Mutational analysis of a nanobody designed against an N-acetyltransferase domain-containing protein

The target is an N-acetyltransferase domain-containing protein from Gammaproteobacteria.

Target sequence, possibly one domain of the protein: MDIQFKRASELKYAESLTQSNMASYYLTRNIVWDNNLFINNWALLDNFEIFVDNHRVGIVRFSYNESTTFLRDLQLSPEFHGKGIGAKSLDMIINHARQHQSKKLLLRVFSENPAIKLYKEKGFTQTVKVNGLIEMEFTLSSNT

Starting nanobody, numbered sequentially rather than by an antibody scheme: EVQLVESGGGLVQAGGSLRLSCVASGITIKDHNMAWYRQPPGNERDWVATIATKGTVYADSVKGRFTVSRDNAKNTLYLQMNSLEPEDTATYYCWDHDWLIWGQGTLVTVSS

Computed backbone of the complex, before any changes:
């Protein structure tokens, strides 16, 4: 299985996938999807599409400050769930943060999202919970 | 208690200026994706501006007139509004996208 991150070129693919995957979480919280917010955030993020054996399977999107990589969005098409792609993608995400020389990798995830188990297995720890979202952190060794 | 509290709204003449503040408590907004929205009377809530670590983006209707900024020491988001027009009349809301939290809103009325 060959997994690659390629610079994203199709905002509409990313928007449709994210909206579809997050729909139930948003509905439960009465959050209305905001197309303009997604479009404007696109310009402010570092956006990649995930490929497995030359097939596009999802997206990954980042932002950064001087010490932290923020995993802002990780979405896989549902037909690729449960095949180990998420775990391997997360290994690549950790390496991306390391290559960016970040001291930590942060994400936020809805507390009912089953992905939390995967994040914990990869070494993320919960730091705070606000508004039904959990912040999780992976500490990167400085210089190793 | 986590809150975003806007202030600085009021009545202003066309061509005037206002500075809105959004003070966060219970969370730290440093490095967050923060936005200003506005809801004109009888209309839907419209996006105005976003600030993130990479920079800022603005709606076309406010470019060159509005400036979003953040003071991390005061945990406060600002919206400087210049050259105000009657069409800018709205309730202005602060939004924290990282935690999905709205402020309560502050009313801006621009008279002609």
């Amino acid at each position: 299985m060959d997994i690659q991150f390629k610079r994203a070129s199709e905002l509409k693919y990313a928007e449709s996938l994210t909206q579809s995957n997050m729909a139930s979480y948003y509905l439960t919280r009465n959050i209305v999807w905001d197309n303009n917010l997604f479009i404007n955030n696109w310009a402010l993020l570092d956006n990649f599409e995930i490929f497995v054996d030359n097939h596009r399977v999802g997206i990954v999107r980042f932002s950064y400050n001087e010490s932290t990589t923020f995993l802002r969005d990780l979405q896989l098409s549902p037909e690729f769930h449960g095949k180990g792609i998420g775990a391997k993608s997360l290994d690549m995400i950790i390496n991306h943060a390391r290559q960016h020389q970040s001291k930590k990798l942060l994400l936020r995830v809805f507390s009912e999202n089953p992905a939390i188990k995967l994040y914990k297995e990869k070494g993320f720890t919960q730091t705070v919970k606000v508004n039904g979202l959990i912040e999780m952190e992976f500490t990167l060794s400085s210089n190793t | 208690e986590v809150q975003l509290v806007e202030s600085g709204g009021g009545l202003v003449q066309a061509g005037g200026s206002l500075r809105l503040s959004c003070v966060a408590s219970g969370i730290t907004i440093k490095d967050h994706n923060m936005a200003w929205y506005r809801q004109p009377p009888g209309n839907e809530r419209d996006w105005v501006a976003t600030i993130a670590t990479k920079g800022t983006v603005y709606a076309d209707s406010v470019k060159g007139r509005f400036t979003v900024s953040r003071d991390n020491a005061k945990n406060t988001l600002y919206l400087q509004m210049n050259s105000l027009e009657p069409e800018d009349t709205a309730t202005y809301y602060c939004w924290d996208h990282d935690w999905l939290i709205w402020g309560q809103g502050t009313l801006v009325t621009v008279s002609s």

All structures and binding effects described here are computed predictions, not measurements.

1. The first step, Val57Tyr in CDR2 of the starting nanobody, gives a large predicted loss of affinity. Valine rests against target Asn40 and Leu44, both helical residues, whereas tyrosine keeps only Leu44. In CDR1, binder Asp31 also loses its packing against target Asn65 and Phe70 and its backbone hydrogen bond to target Arg72. The larger ring may therefore disturb the fit well beyond its own position. The starting design remains the parent, the best design so far and the basis of the next step.

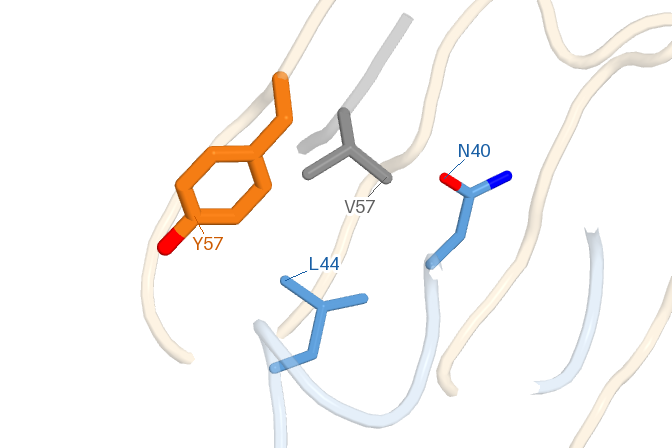
Val57Tyr beside target Asn40 and Leu44, with the old side chain in gray, the new one in orange and target residues in blue. These views use one predicted model apiece and draw its polar contacts as dashes; the text follows the consensus of the predictions, so the two can differ.

2. Ile27Val/Val57Asp/Asp98Gly/Leu100Met is expected to be a much weaker binder than the parent. In the parent's CDR3, Asp98 forms salt bridges with target Arg72 and Arg108, and Leu100 lies against the hydrophobic target residues Ile31, Phe110 and Leu133. The variant cannot be placed reliably, so its contacts are unknown. Removing the charge that pairs with the arginines is a plausible cause, but the four mutations cannot be separated.

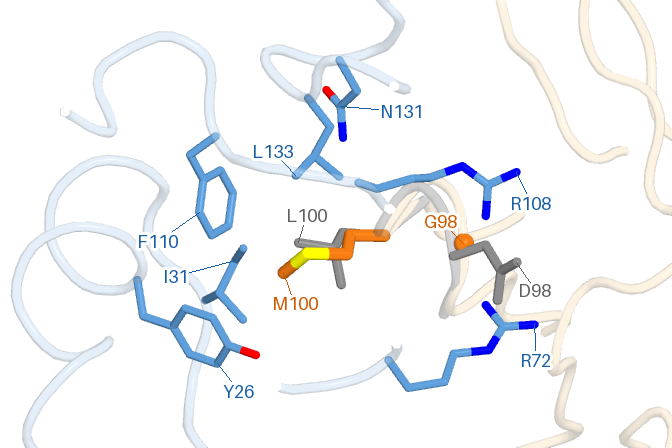
Leu100Met and Asp98Gly, with the variant laid onto the parent's pose, near target Ile31, Arg72, Arg108, Phe110 and Leu133.

3. With Asn33Tyr/Lys54Tyr/Thr56Tyr/Trp99Val, predicted affinity decreases. Binder Trp99 spreads across the target strand residues Arg108, Val128, Val130, Leu133 and Glu135. Valine reaches only Val130 of these, although its backbone still bonds to target Asn131. Binder Tyr33 gains broad contact with target Asn41, Leu44, Leu45, Ser63 and Arg72, while binder position 54 trades target Leu44 for Asn65 and position 56 stays peripheral. The added packing may fail to repay the loss of the wide indole ring and of contacts made by binder Ala52 and Thr53.

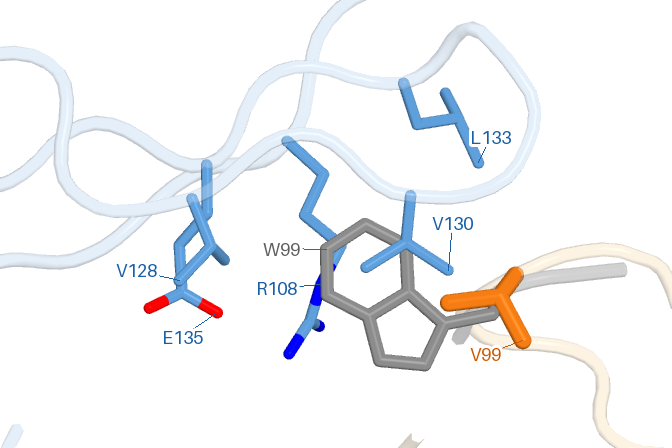
Trp99Val with target Arg108, Val128, Val130, Leu133 and Glu135.

4. Thr56Ile/Trp95Phe/Asp98Gly/Leu100Tyr is disfavored by the calculation. Binder Tyr100 keeps the partners of the original leucine, Phe95 meets target Ile31, and binder Ile56 makes no stable contact. Binder Gly98 offers only a backbone hydrogen bond to target Arg108 in place of the salt bridges. The pose shifts, bringing binder Asn33 and Thr50 against target Leu37 and separating binder Asp31 from target Asn65 and Phe70. Lost charge pairing is again a likely contributor, though it is not isolated here.

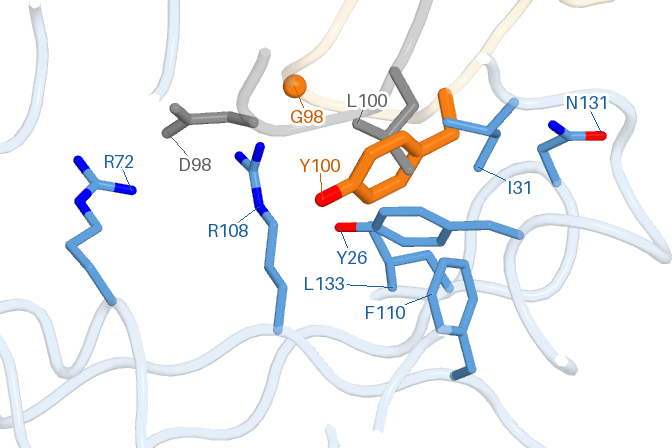
Leu100Tyr and Asp98Gly among target Ile31, Arg72, Arg108, Phe110 and Leu133.

5. Asp98Asn alone decreases predicted affinity sharply. Asparagine is nearly the same size as aspartate and can still form hydrogen bonds, but it is neutral and cannot make salt bridges with target Arg72 and Arg108. No dependable binding mode emerges for the variant. Such a large effect from so small a change suggests that these arginines need a negative charge at binder position 98.

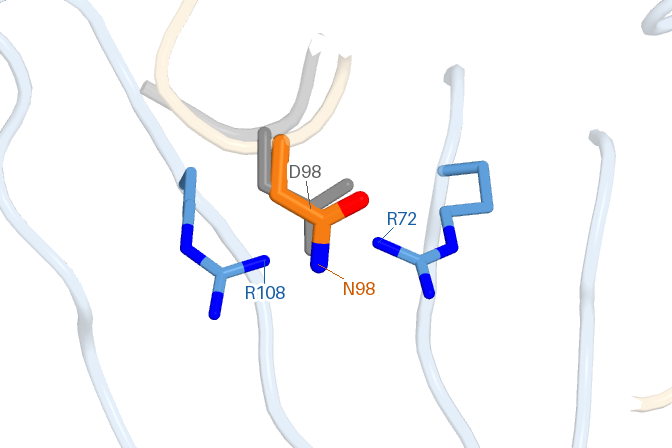
Asp98Asn with target Arg72 and Arg108.

6. Gly55Tyr in CDR2 produces a large predicted loss. Glycine only grazes target Leu44, while tyrosine packs against it, and binder Asp98 gains a backbone hydrogen bond to target Arg108. However, binder Asp31 loses its hydrogen bond to target Asn65 and its packing there and at target Phe70. As in step 1, a bulky ring near target Leu44 appears to cost contacts in CDR1. The backbone freedom of glycine may also matter.

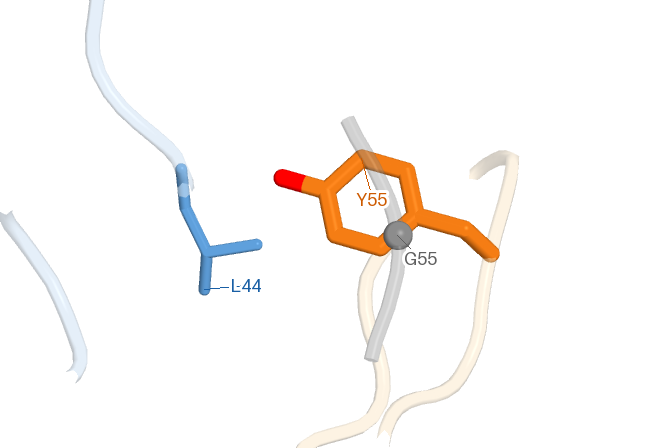
Gly55Tyr beside target Leu44.

7. With Thr50Ile, predicted affinity increases. This CDR2 side chain exchanges contact with target Leu44 for contact with target Leu37, a suitable partner for a fully aliphatic residue. Binder Thr53 switches its hydrogen bonding from the backbone of target Tyr64 to target Ser63 and Arg72, and binder Asn33 loses its bond to target Asn41. The gain belongs to this single mutation, but it could arise from the hydrophobic pairing or from the accompanying rearrangement. The variant becomes the parent.

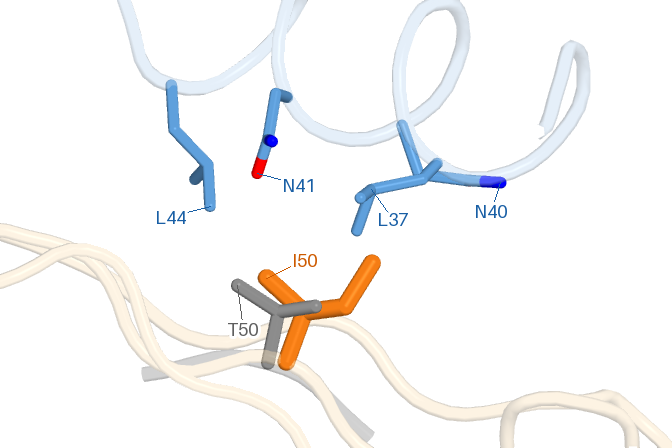
Thr50Ile with target Leu37, Asn40, Asn41 and Leu44.

8. Lys30Tyr in CDR1 is expected to be a weaker binder than the new parent. Neither side chain touches the target consistently. Binder Thr53 returns from target Ser63 and Arg72 to the Tyr64 backbone, and binder Lys54 gains contact with target Leu44. These indirect changes do not clearly explain the loss.

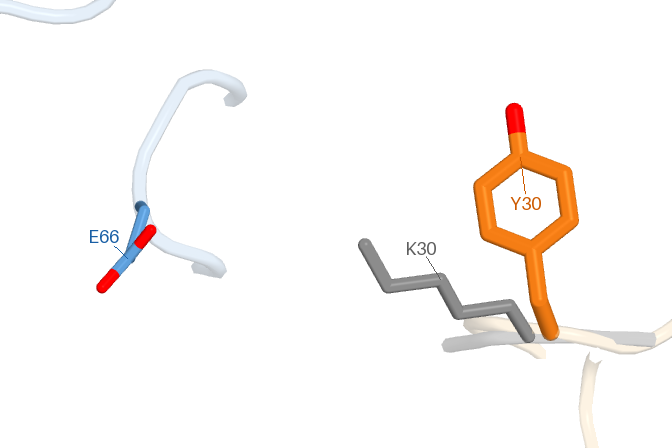
Lys30Tyr shown with target Glu66.

9. The calculation strongly disfavors Asp31Gln/His32Phe/Thr53Ser/Leu100Arg. All four positions engage the target in the parent: Asp31 hydrogen-bonds to target Asn65, His32 to target Arg108, and Thr53 to target Ser63 and Arg72, while binder Leu100 covers the hydrophobic patch. A phenylalanine side chain cannot replace the histidine's hydrogen bond, and arginine brings charge to a nonpolar surface. Either could contribute, but the variant yields no reliable structure of the complex to check.

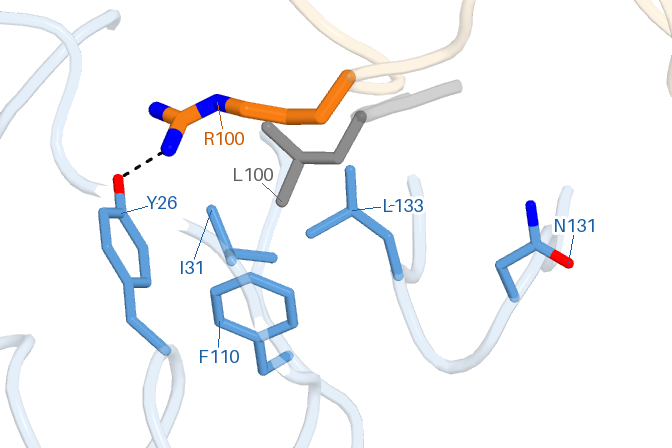
Leu100Arg with target Tyr26, Ile31, Phe110, Asn131 and Leu133.

10. A large predicted loss follows Ile50Val/Asp98Arg/Leu100Asn/Ile101Asn. The mutations shorten the side chain facing target Leu37, reverse the charge facing target Arg72 and Arg108, and make two hydrophobic CDR3 residues polar. The variant's placement is uncertain. Repulsion between binder Arg98 and the target arginines would agree with step 5, although the other mutations may add to the effect.

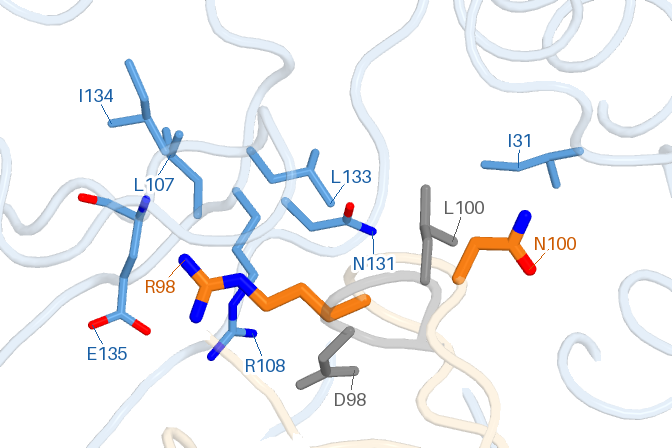
Asp98Arg and Leu100Asn, with the variant superimposed on the parent's pose, near target Ile31, Arg108, Asn131, Leu133 and Glu135.

11. Ile27Phe/His32Asn/Thr53Val/His97Asp gives a predicted gain. Binder Ile27 has no stable contact in the parent, whereas the larger phenylalanine reaches target Val130. Binder Asn32 preserves the hydrogen bond to target Arg108. Binder Val53 gives up the threonine's hydrogen bonds and rests against target Asn65, while binder Asp97 only brushes target Leu37, where histidine was packed. Elsewhere, binder Trp95 gains contact with target Ile31, and binder Leu100 with target Tyr26. The added nonpolar packing may outweigh the lost contacts, but no single mutation can be credited. All four join Thr50Ile in the new parent.

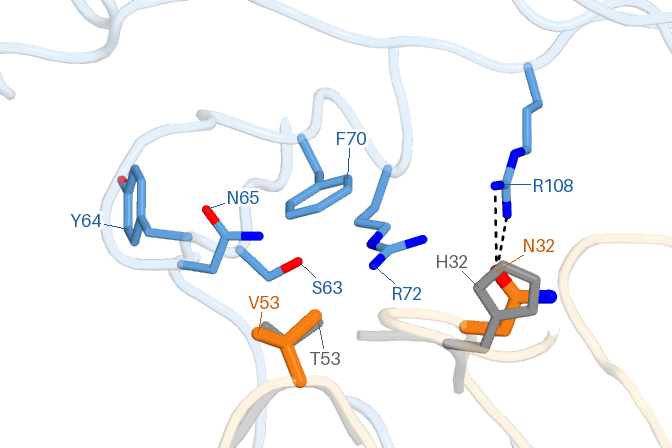
Thr53Val and His32Asn with target Ser63, Tyr64, Asn65, Phe70, Arg72 and Arg108.

12. Predicted affinity decreases greatly with Asn33Ser/Val57Ile/Asp97Tyr/Leu100Glu. Binder Tyr97 gains packing against target Asn41 and Leu44 and a backbone hydrogen bond to target Arg72. In contrast, binder Ser33, Ile57 and Glu100 make no lasting contacts. Position 57 thus releases target Asn40 and Leu44, and position 100 releases target Tyr26, Ile31, Phe110, Leu133 and Asn131. The cost of burying a carboxylate in a hydrophobic patch probably accounts for part of the loss.

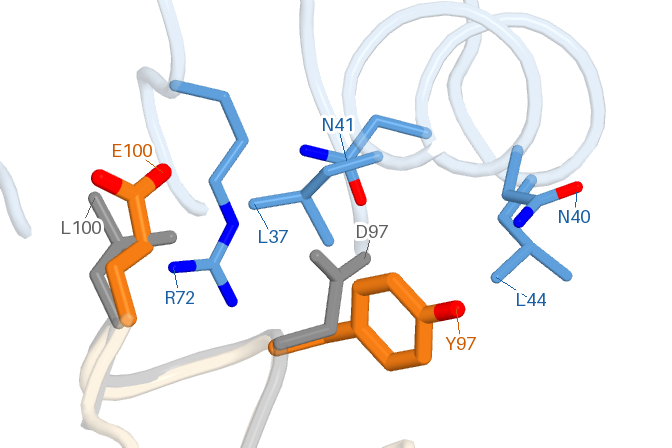
Leu100Glu and Asp97Tyr, with the parent laid onto the variant's pose, shown with target Leu37, Asn40, Asn41, Leu44 and Arg72.

13. Trp99Tyr leaves predicted affinity essentially unchanged. Tyrosine retains packing against target Arg108, Val130 and Leu133 and the backbone bond to target Asn131. It loses target Val128 but adds hydrogen bonds to target Arg108 and Glu135. These polar contacts may compensate for the smaller ring, suggesting that either aromatic residue suits this surface. The parent keeps Trp99.

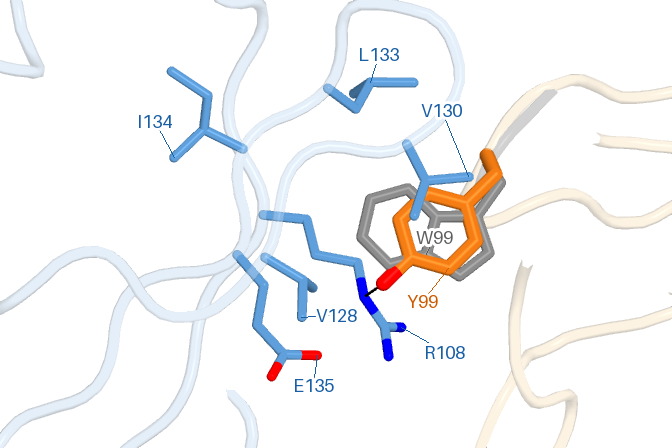
Trp99Tyr among target Arg108, Val128, Val130, Leu133 and Glu135.

14. Asn32Tyr/Ile50Thr/Asp97Trp/Trp99Phe is expected to bind far more weakly. In the parent, Asn32 bonds to target Arg108, and binder Ile50 lies against target Leu37 and Asn40. The variant reverses the mutation favored in step 7, adds large rings at positions 32 and 97, and leaves position 99 with neither tryptophan's breadth nor tyrosine's hydroxyl. Without a trustworthy pose, the loss cannot be traced to particular contacts.

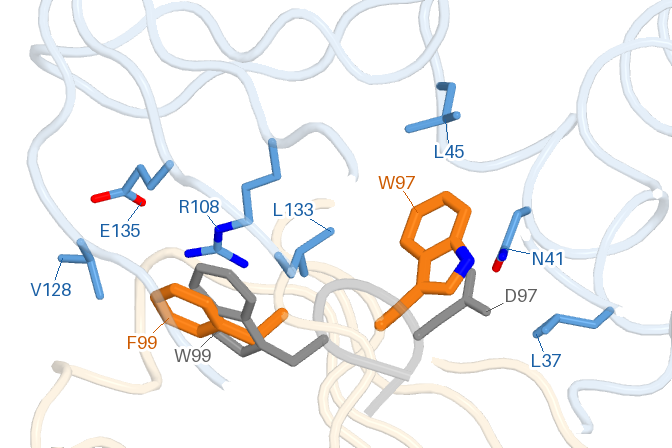
Trp99Phe and Asp97Trp with target Leu37, Asn41, Arg108, Val128 and Leu133.

15. Ala52Lys in CDR2 is strongly disfavored by the calculation. Lysine keeps alanine's contact with target Leu44 and adds packing and a hydrogen bond at target Asn41, which also bonds to binder Asp97. However, binder Trp95 loses target Ile31 and binder Leu100 loses target Tyr26, the CDR3 contacts gained in step 11. A long, charged side chain may be costly to accommodate here, although the contacts only partly explain so large a loss.

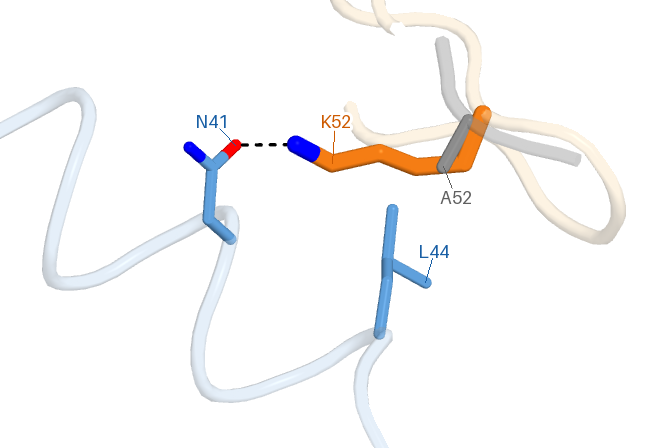
Ala52Lys beside target Asn41 and Leu44.

The best design is the parent established in step 11, which carries Ile27Phe/His32Asn/Thr50Ile/Thr53Val/His97Asp. It is expected to be a much stronger binder than the starting nanobody, and its interface is modelled with confidence.

Final sequence: EVQLVESGGGLVQAGGSLRLSCVASGFTIKDNNMAWYRQPPGNERDWVAIIAVKGTVYADSVKGRFTVSRDNAKNTLYLQMNSLEPEDTATYYCWDDDWLIWGQGTLVTVSS

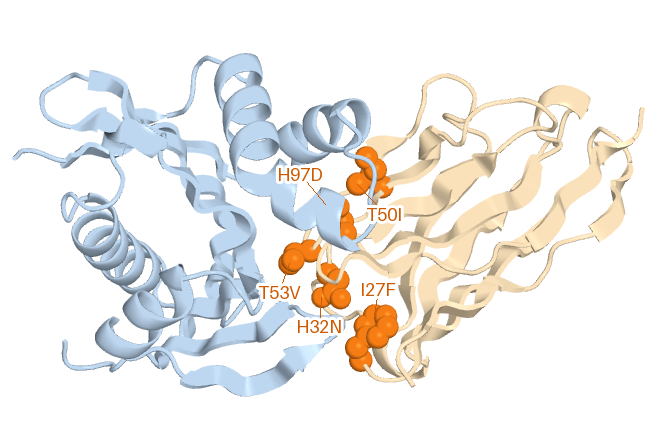
The whole final complex, with the target in pale blue, the binder in pale orange and the side chains that differ from the start as orange spheres.

Against this target, the predictions favor a CDR3 with an acidic, an aromatic and a hydrophobic residue in succession. Binder Asp98 pairs with target Arg72 and Arg108, and every variant lacking it is disfavored, including the single change to asparagine. Position 99 accepts tryptophan or tyrosine against target Arg108, Val130 and Leu133. Leucine at position 100 suits the patch formed by target Tyr26, Ile31, Phe110 and Leu133. Variants with a polar or charged residue there show large predicted losses, although all carry other mutations.

Around this core, the calculation favors isoleucine over threonine at binder position 50, facing target Leu37. It also favors binder Phe27, Asn32, Val53 and Asp97 as a set, which supplies a ring against target Val130 and keeps a hydrogen bond to target Arg108. Binder Asp31 bonds to target Asn65, and in the framework, binder Tyr37 meets target Asp34 while binder Trp47 covers target Asn36 and Asn40. Near target Leu44, the predictions favor keeping the binder's compact Ala52, Gly55 and Val57, and avoiding lysine at 52 or tyrosine at 55 or 57. Each of these larger residues touches the target locally but comes with lost contacts elsewhere in the interface.